Scientist: The target is chloroplastic 30S ribosomal protein 3 from Isochrysidaceae, possibly just one domain of it: MYMSFRFKLVWRENLLGIAIDQIYGEHVVPLTNYYYWPRSDAWSQIRLELKAKNWISVTEQTFILNKTTEILNKLQASPKQNSIFDGSKMSDVEIIATL

The starting design is a 94-residue minibinder: GKELLFKFIKNGKTFFAYFDEDTNTLYIYVDIDGELELAATIEKYGKIDFDKDFTKRSSEDAQQDALDVAFDAMQKFGKKYGSSNFFFPNFYLQ

Predicted complex (target, then binder):
Amino acid sequence: MYMSFRFKLVWRENLLGIAIDQIYGEHVVPLTNYYYWPRSDAWSQIRLELKAKNWISVTEQTFILNKTTEILNKLQASPKQNSIFDGSKMSDVEIIATL
Amino acid sequence: GKELLFKFIKNGKTFFAYFDEDTNTLYIYVDIDGELELAATIEKYGKIDFDKDFTKRSSEDAQQDALDVAFDAMQKFGKKYGSSNFFFPNFYLQ
Repeated sequence: MYMSFRFKLVWRENLLGIAIDQIYGEHVVPLTNYYYWPRSDAWSQIRLELKAKNWISVTEQTFILNKTTEILNKLQASPKQNSIFDGSKMSDVEIIATL
Repeated sequence: GKELLFKFIKNGKTFFAYFDEDTNTLYIYVDIDGELELAATIEKYGKIDFDKDFTKRSSEDAQQDALDVAFDAMQKFGKKYGSSNFFFPNFYLQ
């Protein structure tokens, strides 16, 4: 069984909430709380939580952080749309990334 | 070529961040006994890749130090040069 990570993305007003779970077989282990971007620096907050977890290797931290960067970059690169952030742009999404 | 942009001290080790304008890549070197060893690179859109030889030869703690320095270099680069061109993620939008 490969190690997978679930990126939970929720839309709340004008904010993107991000939280990450670790998936191992049928077990799900929360890794981080939700952090809301751009209200806070979610990338940095996620990094600090991952660093605090001794069982998460540097390779795993880097993988998770690179994926978080990819997600934020795609959102920043999206064309500016005058749509309502929560109501017109996206429903809540889960992204599964396997190391 | 590469231009030295930043110097970092982490846990008694000296790291240097070089920037290559041609590839938009930051290179993170660590000084080991007077010799610079490549630890990691940060690509145009913020992807961090560890050097394979560094990963094989260094401890987990040394790798963590290099990751911390890579993060600090990304933040410092973004503050100094901005993020309007989407080179690195802008983590400070508030």

Where do they meet?

Colleague: Mostly on the target's helices. The binder's fifth strand lies against target Thr62 and Asn66, its second helix covers target Trp43, Arg47, Lys51, Val58 and Gln61, and its third helix reaches target Trp37, Pro38 and Asp41. All the structures and binding effects here are computed predictions, not laboratory measurements.

Scientist: What do P89H and L93K do in the binder's third helix?

Colleague: Predicted binding is essentially unchanged. Pro89 rests on target Asn73, whereas histidine only grazes target Gln76. Lysine gives up Leu93's contact with target Trp37 and Pro38, while binder Met74 gains target Trp43. The old contacts seem dispensable, and the starting design stays.

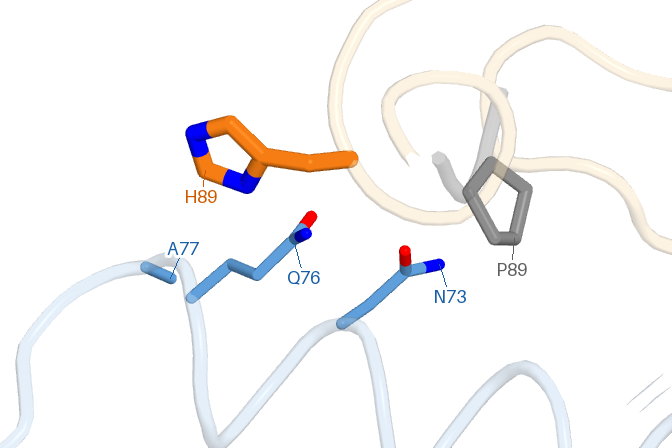
P89H is shown near target Asn73, Gln76 and Ala77, with the old side chain gray, the new one orange and target residues blue. The close-ups each come from a single predicted structure, whose polar contacts are dashed; the discussion ignores those that don't recur across predictions.

Scientist: How about K47F in the fifth strand, with E60I in the second helix?

Colleague: Predicted binding is sharply reduced. Phe47 spreads over target Asn66, Thr69 and Glu70, where lysine hardly reached Asn66. But isoleucine loses Glu60's contact with target Val58, including a hydrogen bond to its backbone. That loss may outweigh the gain, though the pair doesn't separate them.

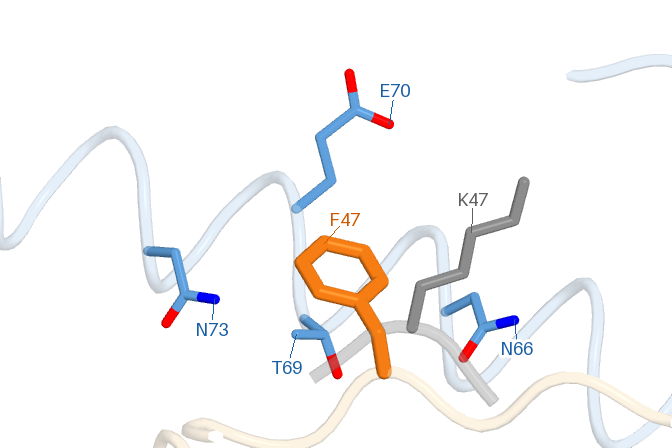
K47F is shown with target Asn66, Thr69, Glu70 and Asn73.

Scientist: And G46A in that strand, with D68Y in that helix?

Colleague: By the model, this variant is far less likely to bind, and its placement is uncertain. Asp68 forms salt bridges with target Arg47 and Lys51, which neutral tyrosine cannot replace. Alanine could also strain the backbone where Gly46 skims target Asn66 and Thr69.

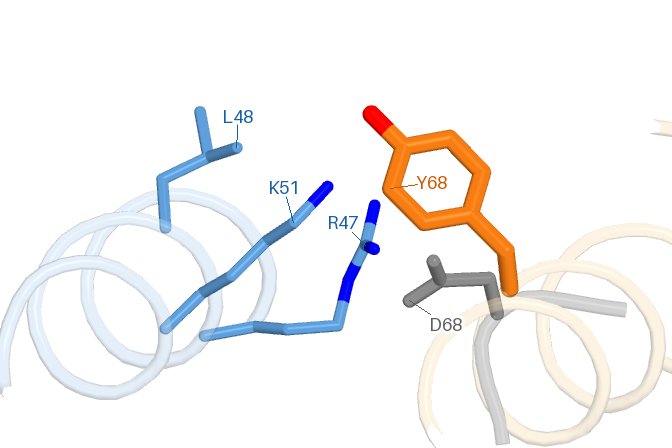
D68Y is shown with target Arg47, Leu48 and Lys51.

Scientist: What about the second-helix neighbours Q63L and Q64M?

Colleague: Predicted binding holds steady. Leu63 touches target Val58 as glutamine does. Met64 keeps target Lys51 and Val58 and trades a hydrogen bond to target Gln61 for packing, so that bond appears replaceable.

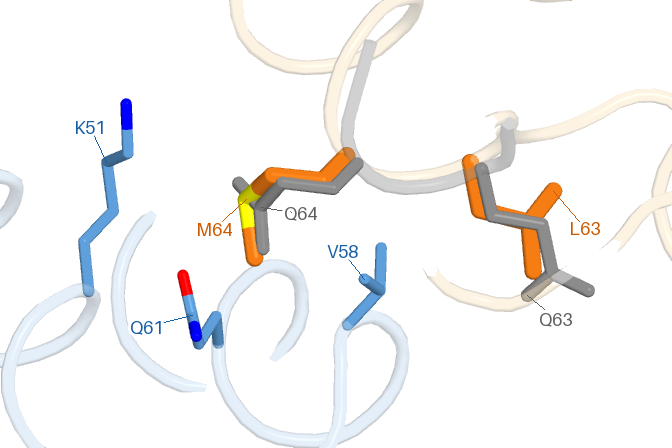
Q64M and Q63L are shown with target Lys51, Val58 and Gln61.

Scientist: Back in the third helix, what of P89A and F91R?

Colleague: The model finds binding about as likely as before. Ala89 only brushes target Asn73 and its surroundings, and Arg91 abandons the phenyl ring's contacts with target Asp41, Trp43 and Leu72. This helix again looks peripheral.

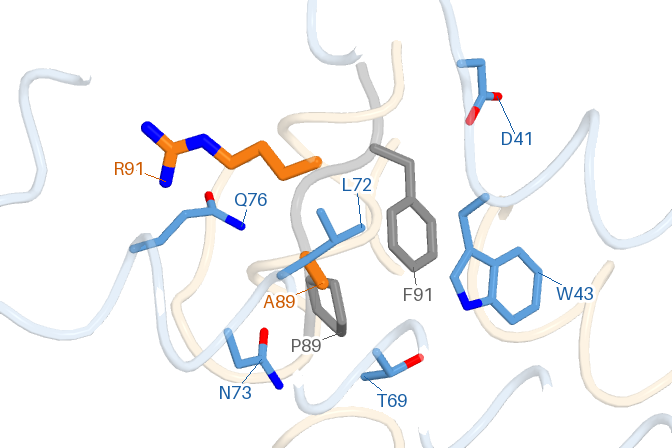
F91R and P89A are shown with target Asp41, Trp43, Thr69, Leu72, Asn73 and Gln76.

Scientist: Suppose the strand takes I48N and the second helix F71W?

Colleague: Predicted binding falls steeply, and no reliable arrangement emerges. Ile48 sits against target Thr62, with its backbone hydrogen-bonded to target Asn66, and Phe71 lies on target Trp43 and Arg47. Polar asparagine may weaken the first patch, or bulky tryptophan may crowd the second.

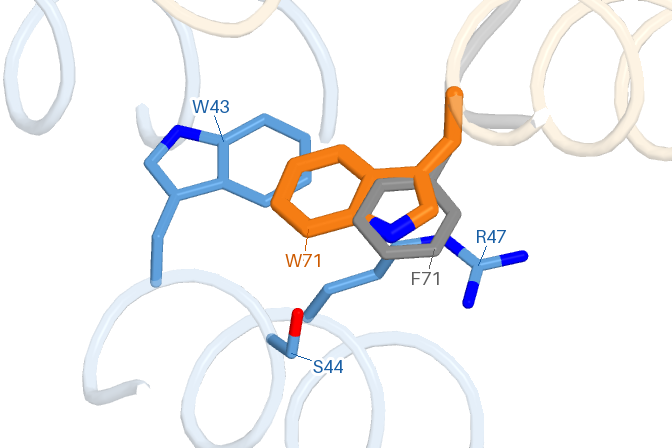
F71W is overlaid on the earlier pose beside target Trp43, Ser44 and Arg47.

Scientist: What happens with F19Y in the second strand and E43N in the fourth?

Colleague: Predicted binding is improved, and this becomes the best design so far, carrying both forward. Neither position steadily touches the target before or after. Binder Met74 gains contact with target Trp43, but the contacts don't really explain the result. An indirect effect on fold or charge is possible.

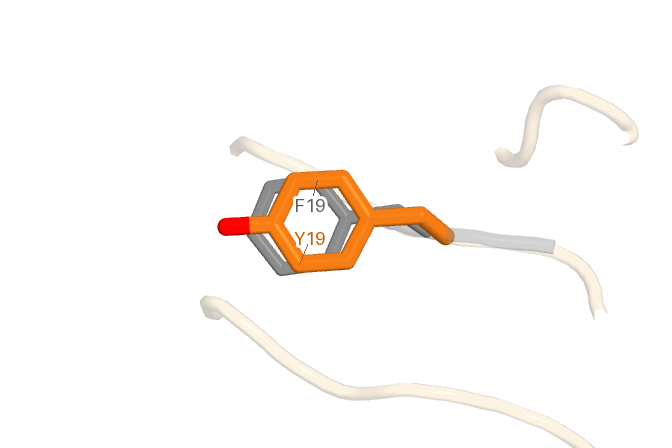
F19Y is shown, with no target residue close enough to be drawn.

Scientist: On that design, how do I48F in the strand and Q75R in the second helix fare?

Colleague: The variant is less likely to bind, by the model. Arg75 keeps glutamine's hydrogen bond to target Ser44, adds a salt bridge to target Asp41 and leans on target Trp43. Phe48 retains isoleucine's contacts, but binder Lys47 loses target Asn66 and binder Phe50 loses target Thr62. Perhaps the larger ring unseats the strand.

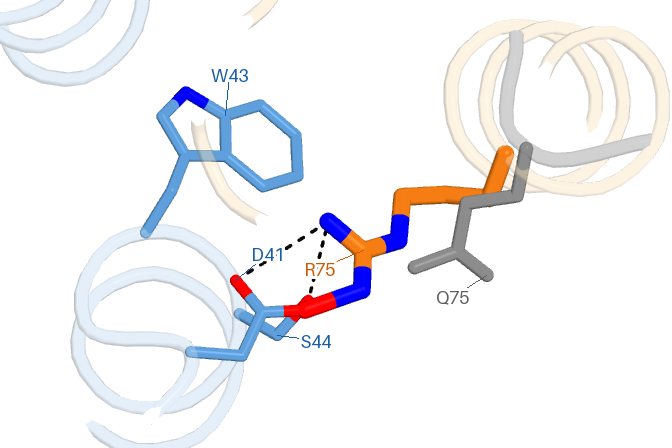
Q75R is shown with target Asp41, Trp43 and Ser44.

Scientist: What about two positive charges in the second helix, E60K and Q64R?

Colleague: Predicted binding is reduced. Lys60 loses glutamate's backbone hydrogen bond and scarcely reaches target Val58. Arg64 gives up target Lys51 and Gln61 to hydrogen-bond with the backbone of target Asn54 and Ile56, and binder Leu67 leaves Val58. Added positive charge may sit poorly so near Lys51.

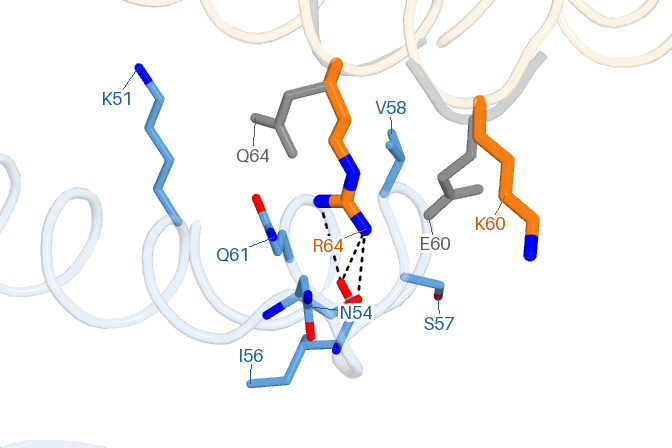
Q64R and E60K are shown with target Lys51, Asn54, Ile56, Ser57, Val58 and Gln61.

Scientist: And E60K with P89V instead?

Colleague: This time predicted binding barely moves. Lys60 again only skims target Val58, Val89 drops the contact proline now makes with target Thr69, and binder Tyr92 gains target Trp43. Glu60's hydrogen bond is apparently not essential, which points to Arg64, or the combination, in the previous variant.

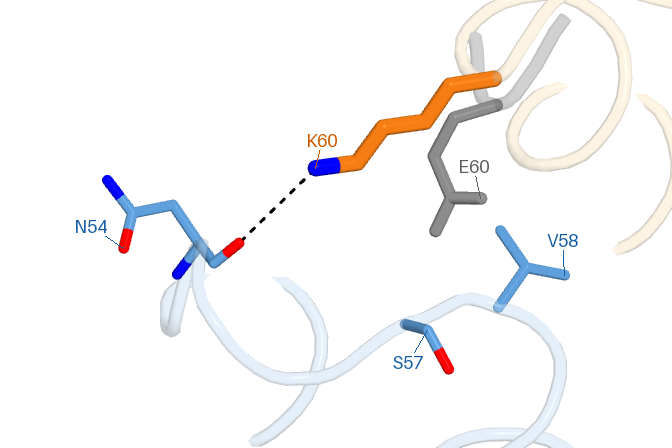
E60K is shown with target Asn54, Ser57 and Val58.

Scientist: What does I48S do alongside E60M?

Colleague: It leaves the design much less likely to bind, by the model. Ser48 keeps the backbone bond to target Asn66, but both it and binder Phe50 lose target Thr62. Met60 touches target Val58 without a hydrogen bond. Binder Lys10 also nears target Lys51, a potential repulsion, and a new salt bridge from binder Asp72 to target Arg47 doesn't rescue the variant.

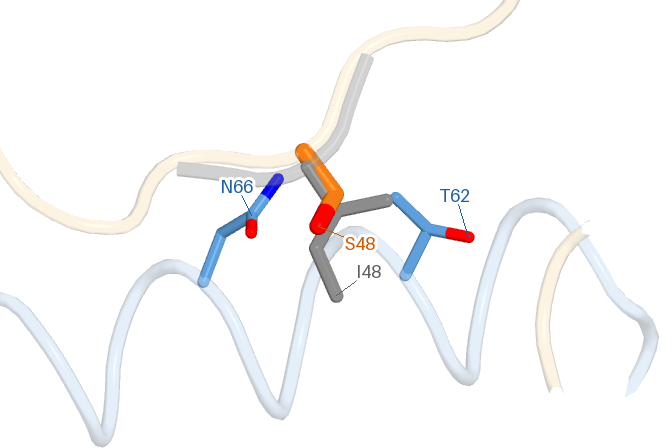
I48S is shown with target Thr62 and Asn66.

Scientist: And I48T, with N90W in the third helix?

Colleague: Predicted binding stays level. Thr48 also keeps the bond to target Asn66 while it and binder Phe50 lose target Thr62, but here binder Leu67 picks up Thr62. Position 90 has no steady contact either way. Threonine branches at its beta carbon like isoleucine, so strand-favoring shape may matter more than hydrophobicity.

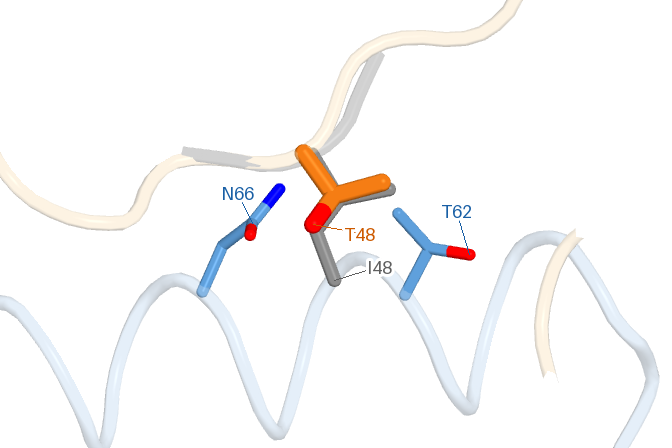
I48T is shown with target Thr62 and Asn66.

Scientist: What if K47F comes with Q63K?

Colleague: By the model, this variant is more likely to bind, and both substitutions join the best design so far. Lys47 touches only target Asn66, while the broad phenyl ring also covers target Thr69 and Glu70. Lys63 keeps glutamine's contact with target Val58, and binder Ile48 reaches target Trp43. The ring is a plausible contributor, though not isolated, and E60I now looks the likelier cause of the earlier drop.

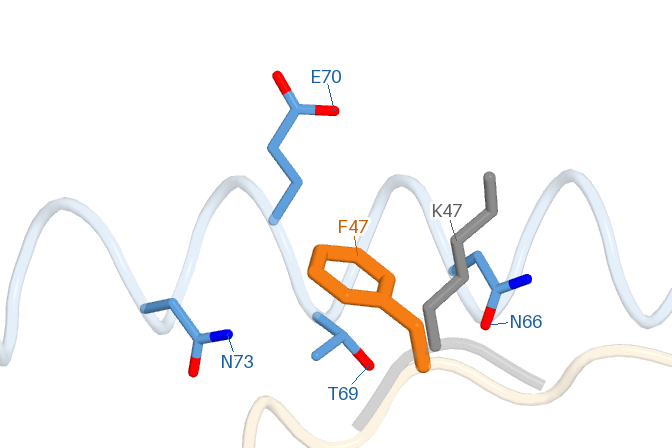
K47F is shown against target Asn66, Thr69, Glu70 and Asn73.

Scientist: From there, what about F50L in the strand and Y92F in the third helix?

Colleague: There is no real change in predicted binding. Leu50 only grazes target Val58 and Thr62, which Phe50 covers. Phe92 settles on target Trp43, whereas tyrosine just brushes target Pro38. Either the changes offset each other or neither matters much.

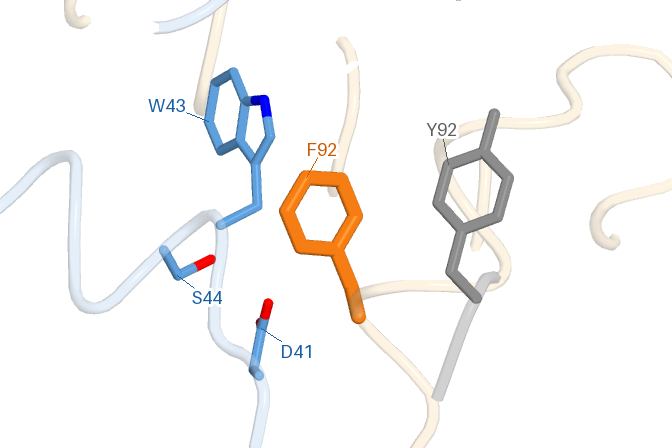
Y92F is shown with target Asp41, Trp43 and Ser44.

Scientist: How do I48L and E60Q compare?

Colleague: Predicted binding is greatly reduced, conservative as they look. Leu48 keeps target Thr62 and Asn66 but loses target Trp43, and binder Phe50 slips off Thr62. Gln60 hardly reaches target Val58, and binder Lys10 again approaches target Lys51. Since lysine is tolerated at 60, I suspect leucine's missing beta branch, though either substitution could contribute.

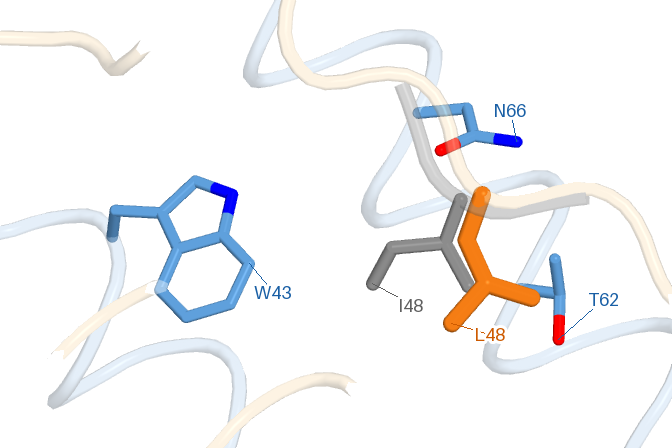
I48L is shown with target Trp43, Thr62 and Asn66.

Scientist: What about S84K, in a binder loop, with Y92F?

Colleague: The model rates binding about equally likely. Neither serine nor lysine at 84 has a steady contact, and this time Phe92 has none either. Binder Asn90 loses target Asp41 at no apparent cost.

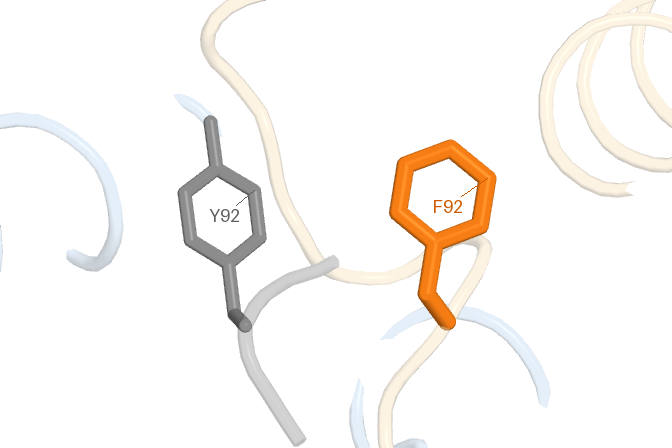
Y92F is shown, with no target residue near enough to be drawn.

Scientist: And F50G in the strand, with L67F in the second helix?

Colleague: Predicted binding drops a long way, with no dependable pose. Glycine removes the side chain covering target Val58 and Thr62 and may loosen the strand. Phenylalanine may be too large where Leu67 fits against target Val58 and Gln61. Their shares can't be separated.

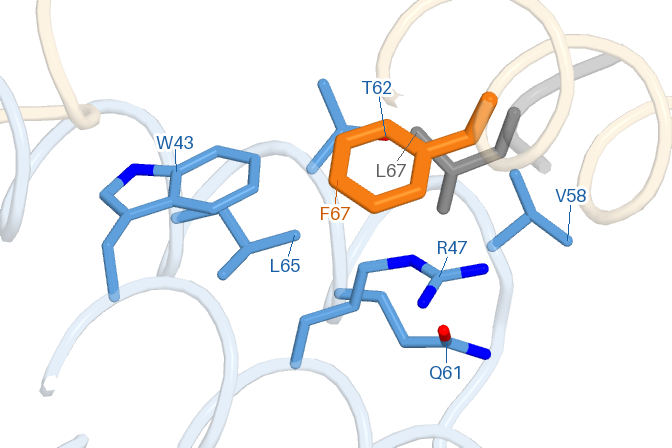
L67F is overlaid on the earlier pose with target Trp43, Arg47, Val58, Gln61, Thr62 and Leu65.

Scientist: What do K63L and Y92F give?

Colleague: Predicted binding is effectively the same. Leu63 touches target Val58 as lysine does, and binder Phe91 and Phe92 both meet target Trp43. Charge at 63 seems unimportant, which favors Phe47 as the source of the earlier gain.

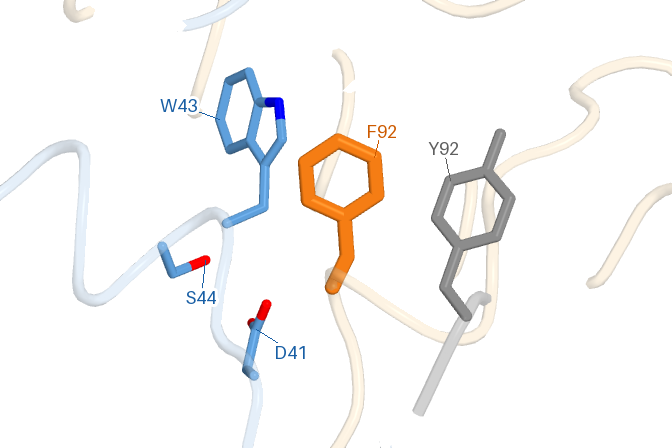
Y92F is shown beside target Asp41, Trp43 and Ser44.

Scientist: Which design is best overall?

Colleague: The one carrying F19Y, E43N, K47F and Q63K. By the model, it is far more likely to bind than the start, and its interface is confidently predicted. Its sequence is: GKELLFKFIKNGKTFFAYYDEDTNTLYIYVDIDGELELAATINKYGFIDFDKDFTKRSSEDAKQDALDVAFDAMQKFGKKYGSSNFFFPNFYLQ

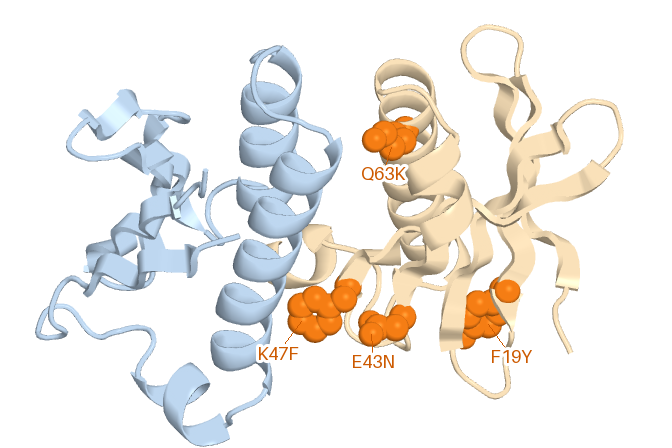
The final complex shows the target in pale blue, the binder in pale orange and the side chains that differ from the start as orange spheres.

Scientist: So what does this target want from a binder?

Colleague: The predictions favor an interface carried by the fifth strand and second helix, though every inference rests on paired substitutions. On the strand, they favor an aromatic ring at 47 over target Asn66, Thr69 and Glu70, a beta-branched residue at 48 with its backbone bonded to Asn66, and a sizeable hydrophobic side chain at 50 by target Val58 and Thr62.

On the helix, they favor keeping Asp68 opposite target Arg47 and Lys51, Leu67 against target Val58 and Gln61, and Phe71 on target Trp43. Glutamate is the safest choice at 60, although lysine can be tolerated, and glutamine or methionine suits 64. Position 63 and the third helix are permissive, and Tyr19 and Asn43 are worth keeping together despite lying off the interface.

The predictions argue against asparagine, serine, leucine or phenylalanine at 48, glycine at 50, isoleucine at 60, arginine at 64, losing the charge at 68, and bulkier side chains at 67 or 71. Extra contacts around the edge do not appear to make up for disturbing this core.